# Mutations in a minibinder against a cupin-superfamily protein

The target is a mannose-6-phosphate isomerase-like protein of the cupin superfamily, from Clostridia.

Target sequence: MNIYDCGDNPFVTNLKRETFFNNNFRTTRWTGANLQLTLMCIPPNSEIGLEMHPHLDQFLYIECGGGLMMMGNQKDYLKYQYNVSSQSAIIIPAGTWHNLKNNGCCDLKLFSIYAPPQHPFGTVHHTKFDSDNSGY

Starting binder: NLEEIIEEVIEEFAEKGQEVAEELGDETMAELILEEIEKVRKELMRNPARLDLAMEILKEMIEEAVENAKKKKKQQ

This is the structural model for those sequences.
Amino acid sequence: MNIYDCGDNPFVTNLKRETFFNNNFRTTRWTGANLQLTLMCIPPNSEIGLEMHPHLDQFLYIECGGGLMMMGNQKDYLKYQYNVSSQSAIIIPAGTWHNLKNNGCCDLKLFSIYAPPQHPFGTVHHTKFDSDNSGY
Amino acid sequence: NLEEIIEEVIEEFAEKGQEVAEELGDETMAELILEEIEKVRKELMRNPARLDLAMEILKEMIEEAVENAKKKKKQQ
């Protein structure tokens, strides 16, 4: 459990700074009843990982770096593919298979909002491996 | 070389932050600025190509620290 998740309290932050300093694969920053703010850092040649959330929408905003965003309604065919970079906003509707790959040479820094929350209050995944092994 | 450039930029911002903190008589501000500069230095060693972004962040942080110090004096 991390000390940076402010729970459902009133909250203001600077996301450019927050993502710049975040080196965890995922850090929950604010967790309430209806949405959750997380910070993410994806190292070069890594990815968020192929997944689908049947009961939530997800918003991603790229603060620094870039990559390939892939989305689709079939696990094995991600029809929508976009190059994303700083200031790209990405909306992933419920039921949409997706993955974001960092095909650049530097860390990809972003924040994500889940609506409703996806991860437990105070979650930290230091690496993608930690994230892959936490989801039971 | 990029590492030398990064260290020069970090040192320059440290000197600016300390100078401003002395002008305003706010030792807590000086400590906060130096702490944030160290965080930026560590991140730049991890991601050296982000120097321009780091400079922007440091500039904004110093400006905010000055504004907060001015508010504190005004409220006193």

All structures and binding effects described here are computational predictions, and none has been measured.

## V40D

Val40, in the binder's second helix, packs against target Phe20 and Phe21. With aspartate there, predicted affinity is lower. No reliable binding mode emerges, probably because a carboxylate suits this aromatic patch poorly.

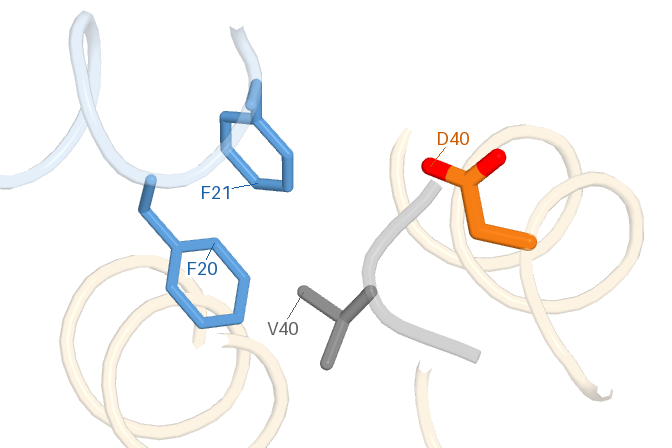
V40D, overlaid on the earlier pose, with the old side chain gray, the new one orange and target Phe20 and Phe21 blue. Each close-up shows one of several predicted models, with close polar atoms joined by dashes; the discussion ignores those that don't recur across predictions.

## R46Q

Binder Arg46, in helix 2, forms a salt bridge with target Asp107 and both packs against and hydrogen-bonds to target Asn23. Glutamine is predicted to diminish binding. The placement becomes uncertain, perhaps because a neutral amide cannot offset the charge of Asp107.

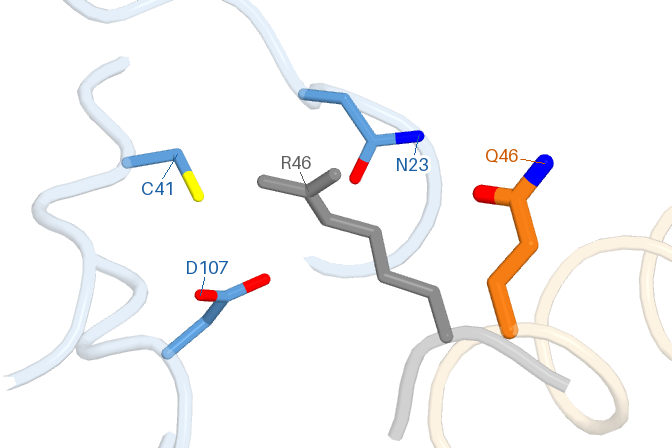
R46Q with target Asn23, Cys41 and Asp107.

## E36F

Glu36, in binder helix 2, only grazes target Phe21. Phenylalanine is predicted to be beneficial, and this design becomes the current lead. Binder Ile57 gains contact with target Lys16, while binder Val40 loses target Phe20. Phe36 itself makes no persistent contact, so the gain has no clear explanation.

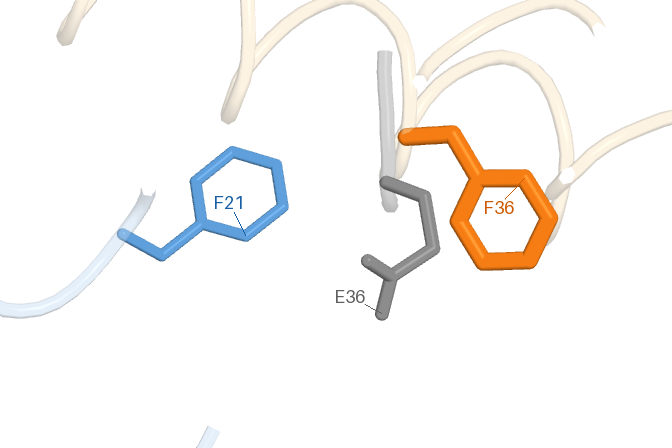
E36F with target Phe21.

## R46A

Alanine replaces binder Arg46, the partner of target Asn23 and Asp107. Predicted affinity is much lower, and the complex cannot be modelled reliably. Alanine removes both charge and reach, which may explain the severity.

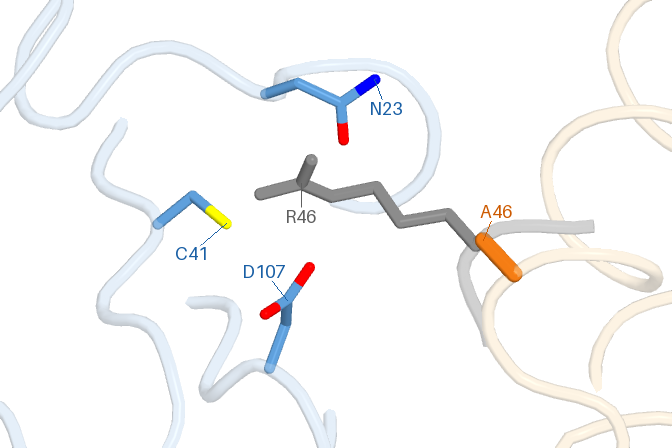
R46A with target Asn23, Cys41 and Asp107.

## K39I/R46H/E60T

Alongside Arg46, this design changes binder Lys39 in helix 2, which rests on target Phe21, and Glu60 in helix 3, which pairs with target Lys16. The combination is predicted to destabilize the complex greatly. No dependable pose remains. Removing salt-bridge partners on both helices is a plausible cause, though no single mutation can be blamed.

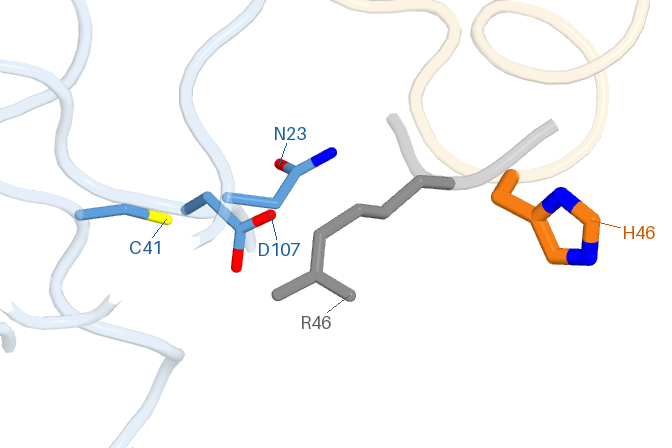
R46H, overlaid on the earlier pose, with target Asn23, Cys41 and Asp107.

## A54S

Binder Ala54, in helix 3, packs against target Phe20. Serine is expected to hurt binding. It makes only marginal contact with the ring, suggesting that an added hydroxyl fits this nonpolar spot poorly.

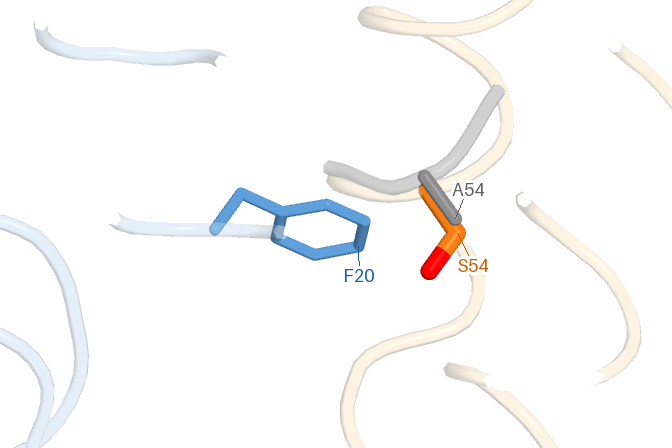
A54S with target Phe20.

## R46N/R50Y/E56H/I57A

Binder Arg50, in the loop between helices 2 and 3, touches target Cys64 and hydrogen-bonds to the Asp107 backbone. In helix 3, Glu56 pairs with target Lys16, and Ile57 covers target Lys16, Phe20 and Phe21. Mutating these together with Arg46 is predicted to diminish binding sharply. The pose is unresolved. Loss of the Arg46 charge and the Ile57 bulk could each contribute.

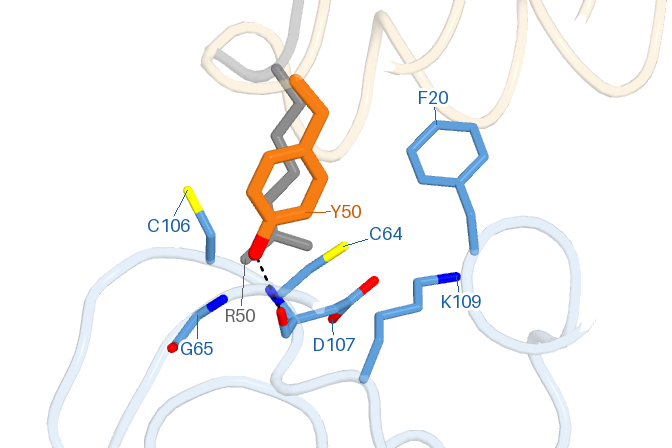
R50Y with target Phe20, Cys64, Gly65, Cys106, Asp107 and Lys109.

## E64L

Glu64, in binder helix 3, forms a salt bridge with target Arg17. Leucine is predicted to be strongly deleterious. The binder has no well-defined placement, which suggests that this charge pair helps anchor the helix.

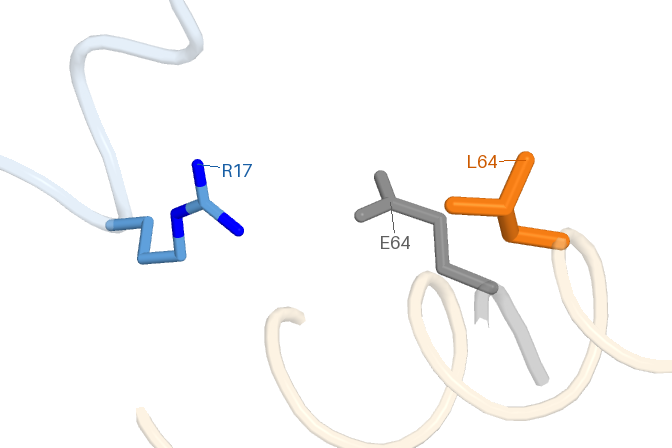
E64L with target Arg17.

## R50Y

Here tyrosine alone replaces binder Arg50, the loop residue touching target Cys64 and the Asp107 backbone. Predicted affinity is much higher, making this the current lead. Tyr50 packs against target Phe20, Cys64, Gly65 and Cys106 and hydrogen-bonds to the backbones of Gly65 and Asp107, while binder Leu53 loses Cys64. The broad ring probably fills this site better than arginine. The earlier design containing R50Y thus appears to have suffered from its other mutations.

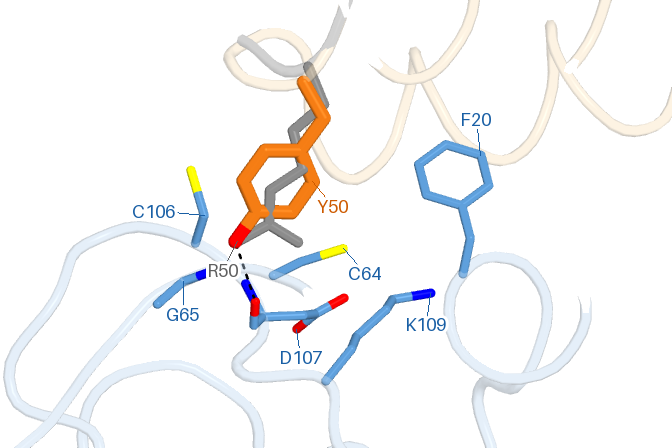
R50Y with target Phe20, Cys64, Gly65, Cys106, Asp107 and Lys109.

## F36A/E43I/L53V/A54G

Binder Glu43, in helix 2, touches target Phe20, hydrogen-bonds to Asn23 and pairs with Lys109, but lies near the like-charged Asp107. In the binder, Leu53 of helix 3 contacts target Lys16 and Phe20, Ala54 contacts Phe20, and Phe36 has no lasting partner. Together the mutations are predicted to boost binding, and the design becomes the current lead.

Ile43 packs against both target phenylalanines, Val53 keeps only Phe20, Gly54 scarcely reaches it, and Ala36 has no steady contact. Binder Arg46 shifts from target Asn23 onto Asp107, Asn47 gains target Cys106, and Glu60 gains a salt bridge to target Arg17. Better aromatic coverage and less repulsion at position 43 may contribute, but that mutation is not isolated.

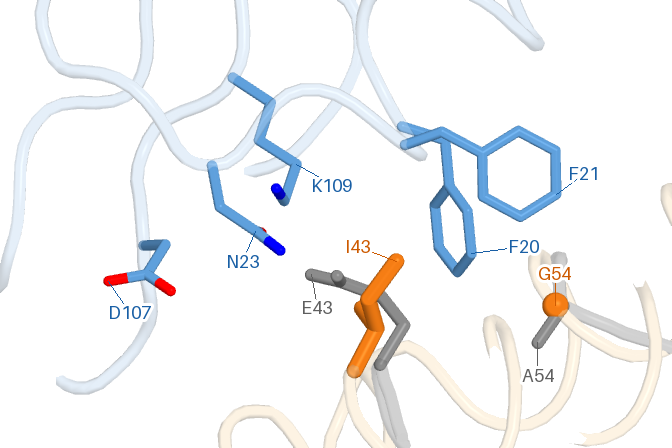
E43I and A54G with target Phe20, Phe21, Asn23, Asp107 and Lys109.

## L44F/N47Y/Y50F/E64S

Binder Leu44, in helix 2, brushes target Phe20, and loop residue Asn47 touches target Cys106 and hydrogen-bonds to the Asp107 side chain and backbone. They change along with Tyr50 and Glu64, which engage the target's Gly65 region and Arg17, respectively. This design is expected to hurt binding badly. Its pose is uncertain, and losing Glu64 could be a cause, as E64L suggests.

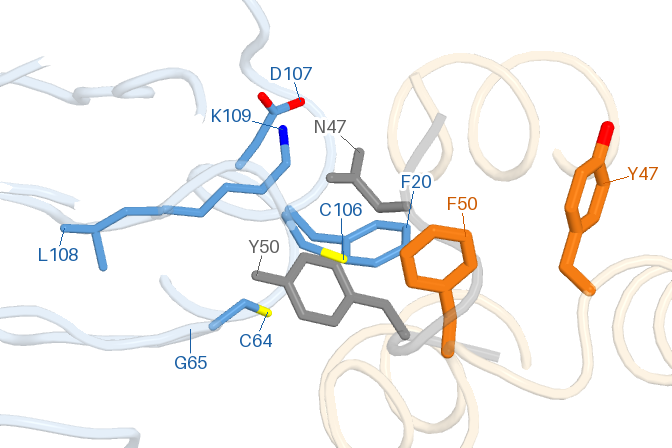
Y50F and N47Y, overlaid on the earlier pose, with target Phe20, Cys64, Gly65 and Cys106 through Lys109.

## L32E

Leu32, in binder helix 2, has no sustained target contact. Glutamate is predicted to be neutral, so the current lead stands. Glu32 also lies outside the interface, which likely explains the tolerance, although binder Tyr50 loses contact with target Phe20.

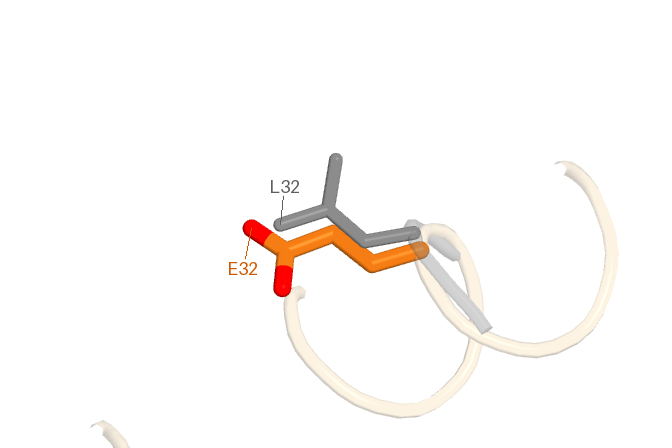
L32E, with no target residue near enough to draw.

## E56R

This mutation reverses the charge of binder Glu56, which pairs with target Lys16. Predicted affinity is about the same. Arg56 hardly contacts the lysine, so the original salt bridge seems dispensable, perhaps because binder Glu60 also serves Lys16.

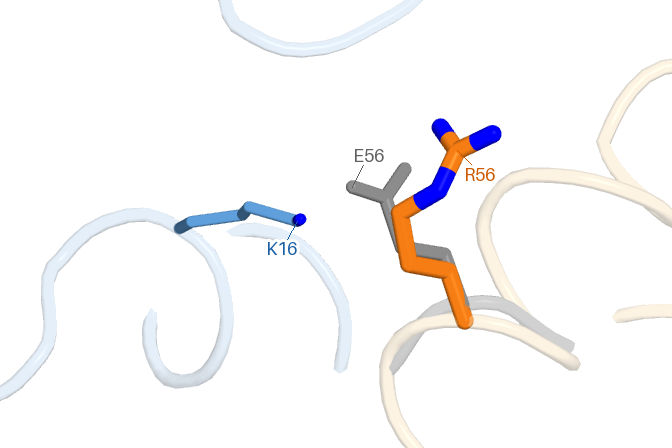
E56R with target Lys16.

## R46K/P48M/A49M/E56W

In the binder loop, Pro48 has no steady partner and Ala49 grazes target Cys106, while Arg46 and Glu56 pair with target Asp107 and Lys16. The combined change is predicted to be neutral and is not kept. Met49 packs on Cys106 and Trp56 on Lys16, which binder Ile57 releases. Neither Lys46 nor Met48 holds a contact. Retaining positive charge at position 46 may be enough, or the new packing may offset the lost salt bridges.

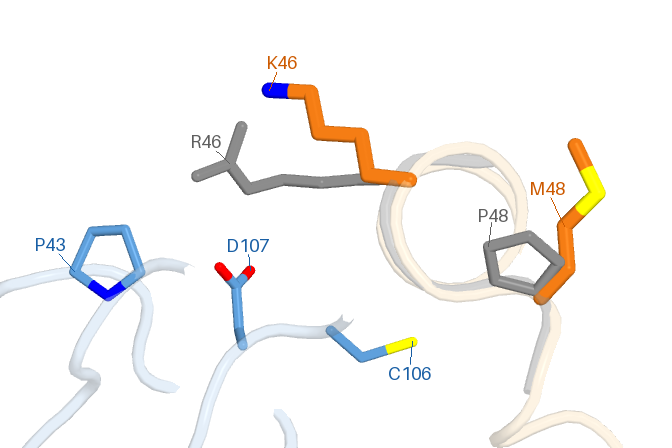
R46K and P48M with target Pro43, Cys106 and Asp107.

## Y50F/V53I/E56D

Binder Tyr50 hydrogen-bonds to the target backbone at Gly65 and Asp107, Val53 touches target Phe20, and Glu56 pairs with target Lys16. The mutations leave predicted affinity essentially unchanged, and the current lead stays. Phe50 loses the hydrogen bonds but keeps the packing, extending it to target Asp107 and Lys109. Ile53 adds target Lys16 and Cys64, while Asp56 scarcely reaches Lys16. The ring at position 50 may matter more than its hydroxyl, though Ile53 could be compensating.

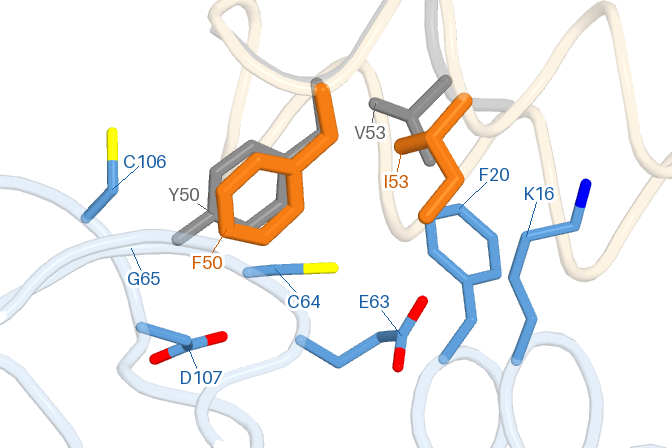
Y50F and V53I with target Lys16, Phe20, Glu63, Cys64, Gly65, Cys106 and Asp107.

## L44I/R46V/Y50L/E56V

This design puts aliphatic side chains at binder Leu44, near target Phe20, at Tyr50, against target Cys64 and Gly65, and at the salt-bridging Arg46 and Glu56. It is predicted to be highly deleterious. Leu50 retains only target Phe20 and Cys106, Ile44 and Val46 make no stable contact, and Val56 just grazes target Lys16. Losing the ring and the positive charge is the likely cost.

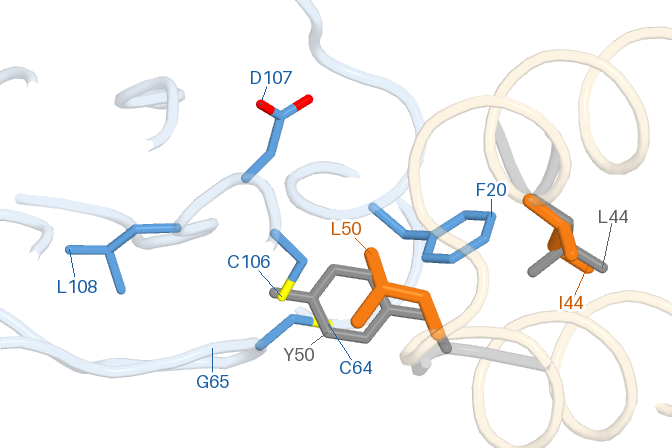
Y50L and L44I with target Phe20, Cys64, Gly65 and Cys106 through Leu108.

## K39E/Y50G/E56L/E64R

Binder Lys39 lies on target Phe21, Tyr50 fills the site beside target Cys64, and Glu56 and Glu64 pair with target Lys16 and Arg17. Predicted affinity is far lower after these mutations, and no trustworthy pose is found. Glycine would empty the tyrosine site and Arg64 would face a like charge, either of which could be damaging.

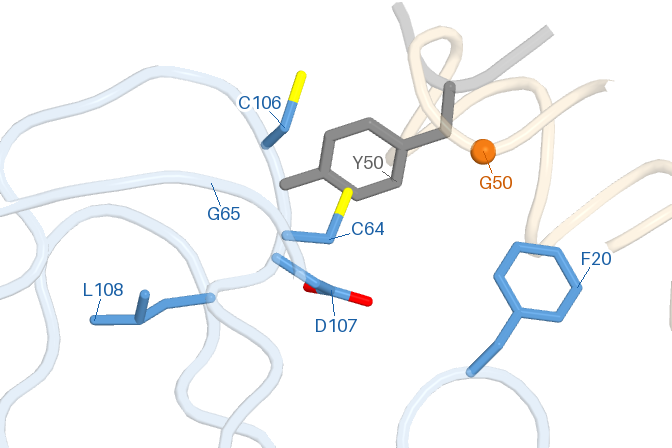
Y50G with target Phe20, Cys64, Gly65 and Cys106 through Leu108.

## N47R/I57Y/E60Y

Binder Asn47 hydrogen-bonds to target Asp107, Ile57 packs among target Lys16, Arg17, Phe20 and Phe21, and Glu60 bridges Lys16 and Arg17. The replacements are predicted to destabilize the complex severely. The binding mode is left undefined. The larger side chains may crowd the interface while removing polar pairings.

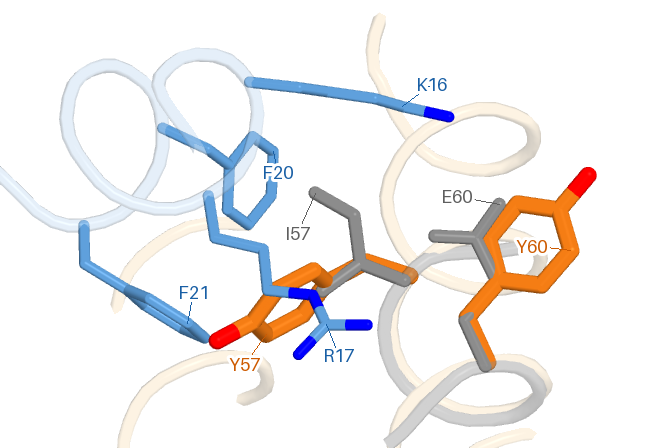
I57Y and E60Y, overlaid on the earlier pose, with target Lys16, Arg17, Phe20 and Phe21.

## E11A/V40A/K59Q

Binder Val40 packs against target Phe20 and Phe21, whereas Glu11 in helix 1 and Lys59 in helix 3 have no regular target contact. The combination is expected to help binding and becomes the current lead. Ala40 keeps Phe21, binder Leu44 settles onto Phe20, and Ala11 and Gln59 stay uninvolved. Binder Tyr50 loses target Phe20, and Glu60 loses target Arg17. A smaller nonpolar residue at position 40 may allow repacking, but the individual contributions are unknown.

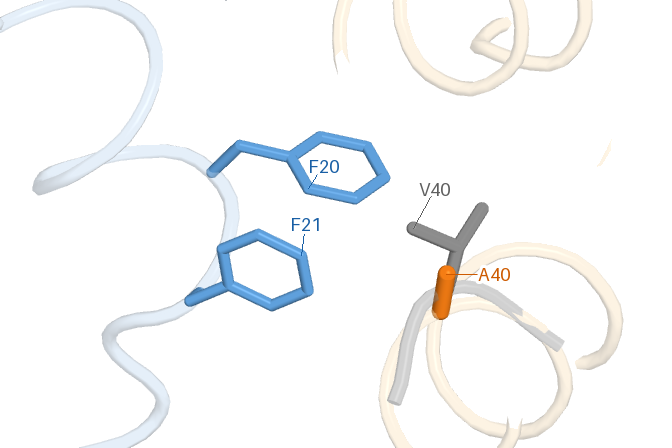
V40A with target Phe20 and Phe21.

## Final design

The best design carries E11A/E36A/V40A/E43I/R50Y/L53V/A54G/K59Q relative to the start. Its predicted affinity is much higher, and its interface is modelled with confidence.

Final binder: NLEEIIEEVIAEFAEKGQEVAEELGDETMAELILEAIEKARKILMRNPAYLDVGMEILQEMIEEAVENAKKKKKQQ

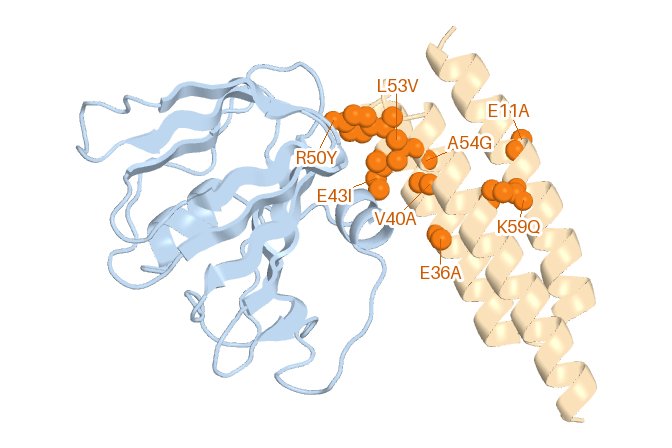
The final complex, with the target pale blue, the binder pale orange and side chains that differ from the start as orange spheres.

## What the predictions favor

The predictions favor nonpolar coverage of target Phe20 and Phe21, supplied by binder Ala40, Ile43, Leu44, Ile57, Met61 and the chain of Lys39. Aspartate at binder position 40 and serine at 54 are disfavored. Position 50 favors an aromatic ring against target Cys64, Gly65 and Cys106, with tyrosine adding backbone hydrogen bonds.

Around this core, the predictions favor a positive residue at binder position 46, near target Asp107, and glutamate at 64, opposite target Arg17. Binder Asn47, Ile57 and Glu60 are best retained, although the evidence comes only from combined mutations. Positions 32 and 56 appear tolerant. The clearest changes to avoid are neutralizing Arg46, removing the charge of Glu64 and replacing the ring at position 50 with a small or aliphatic residue.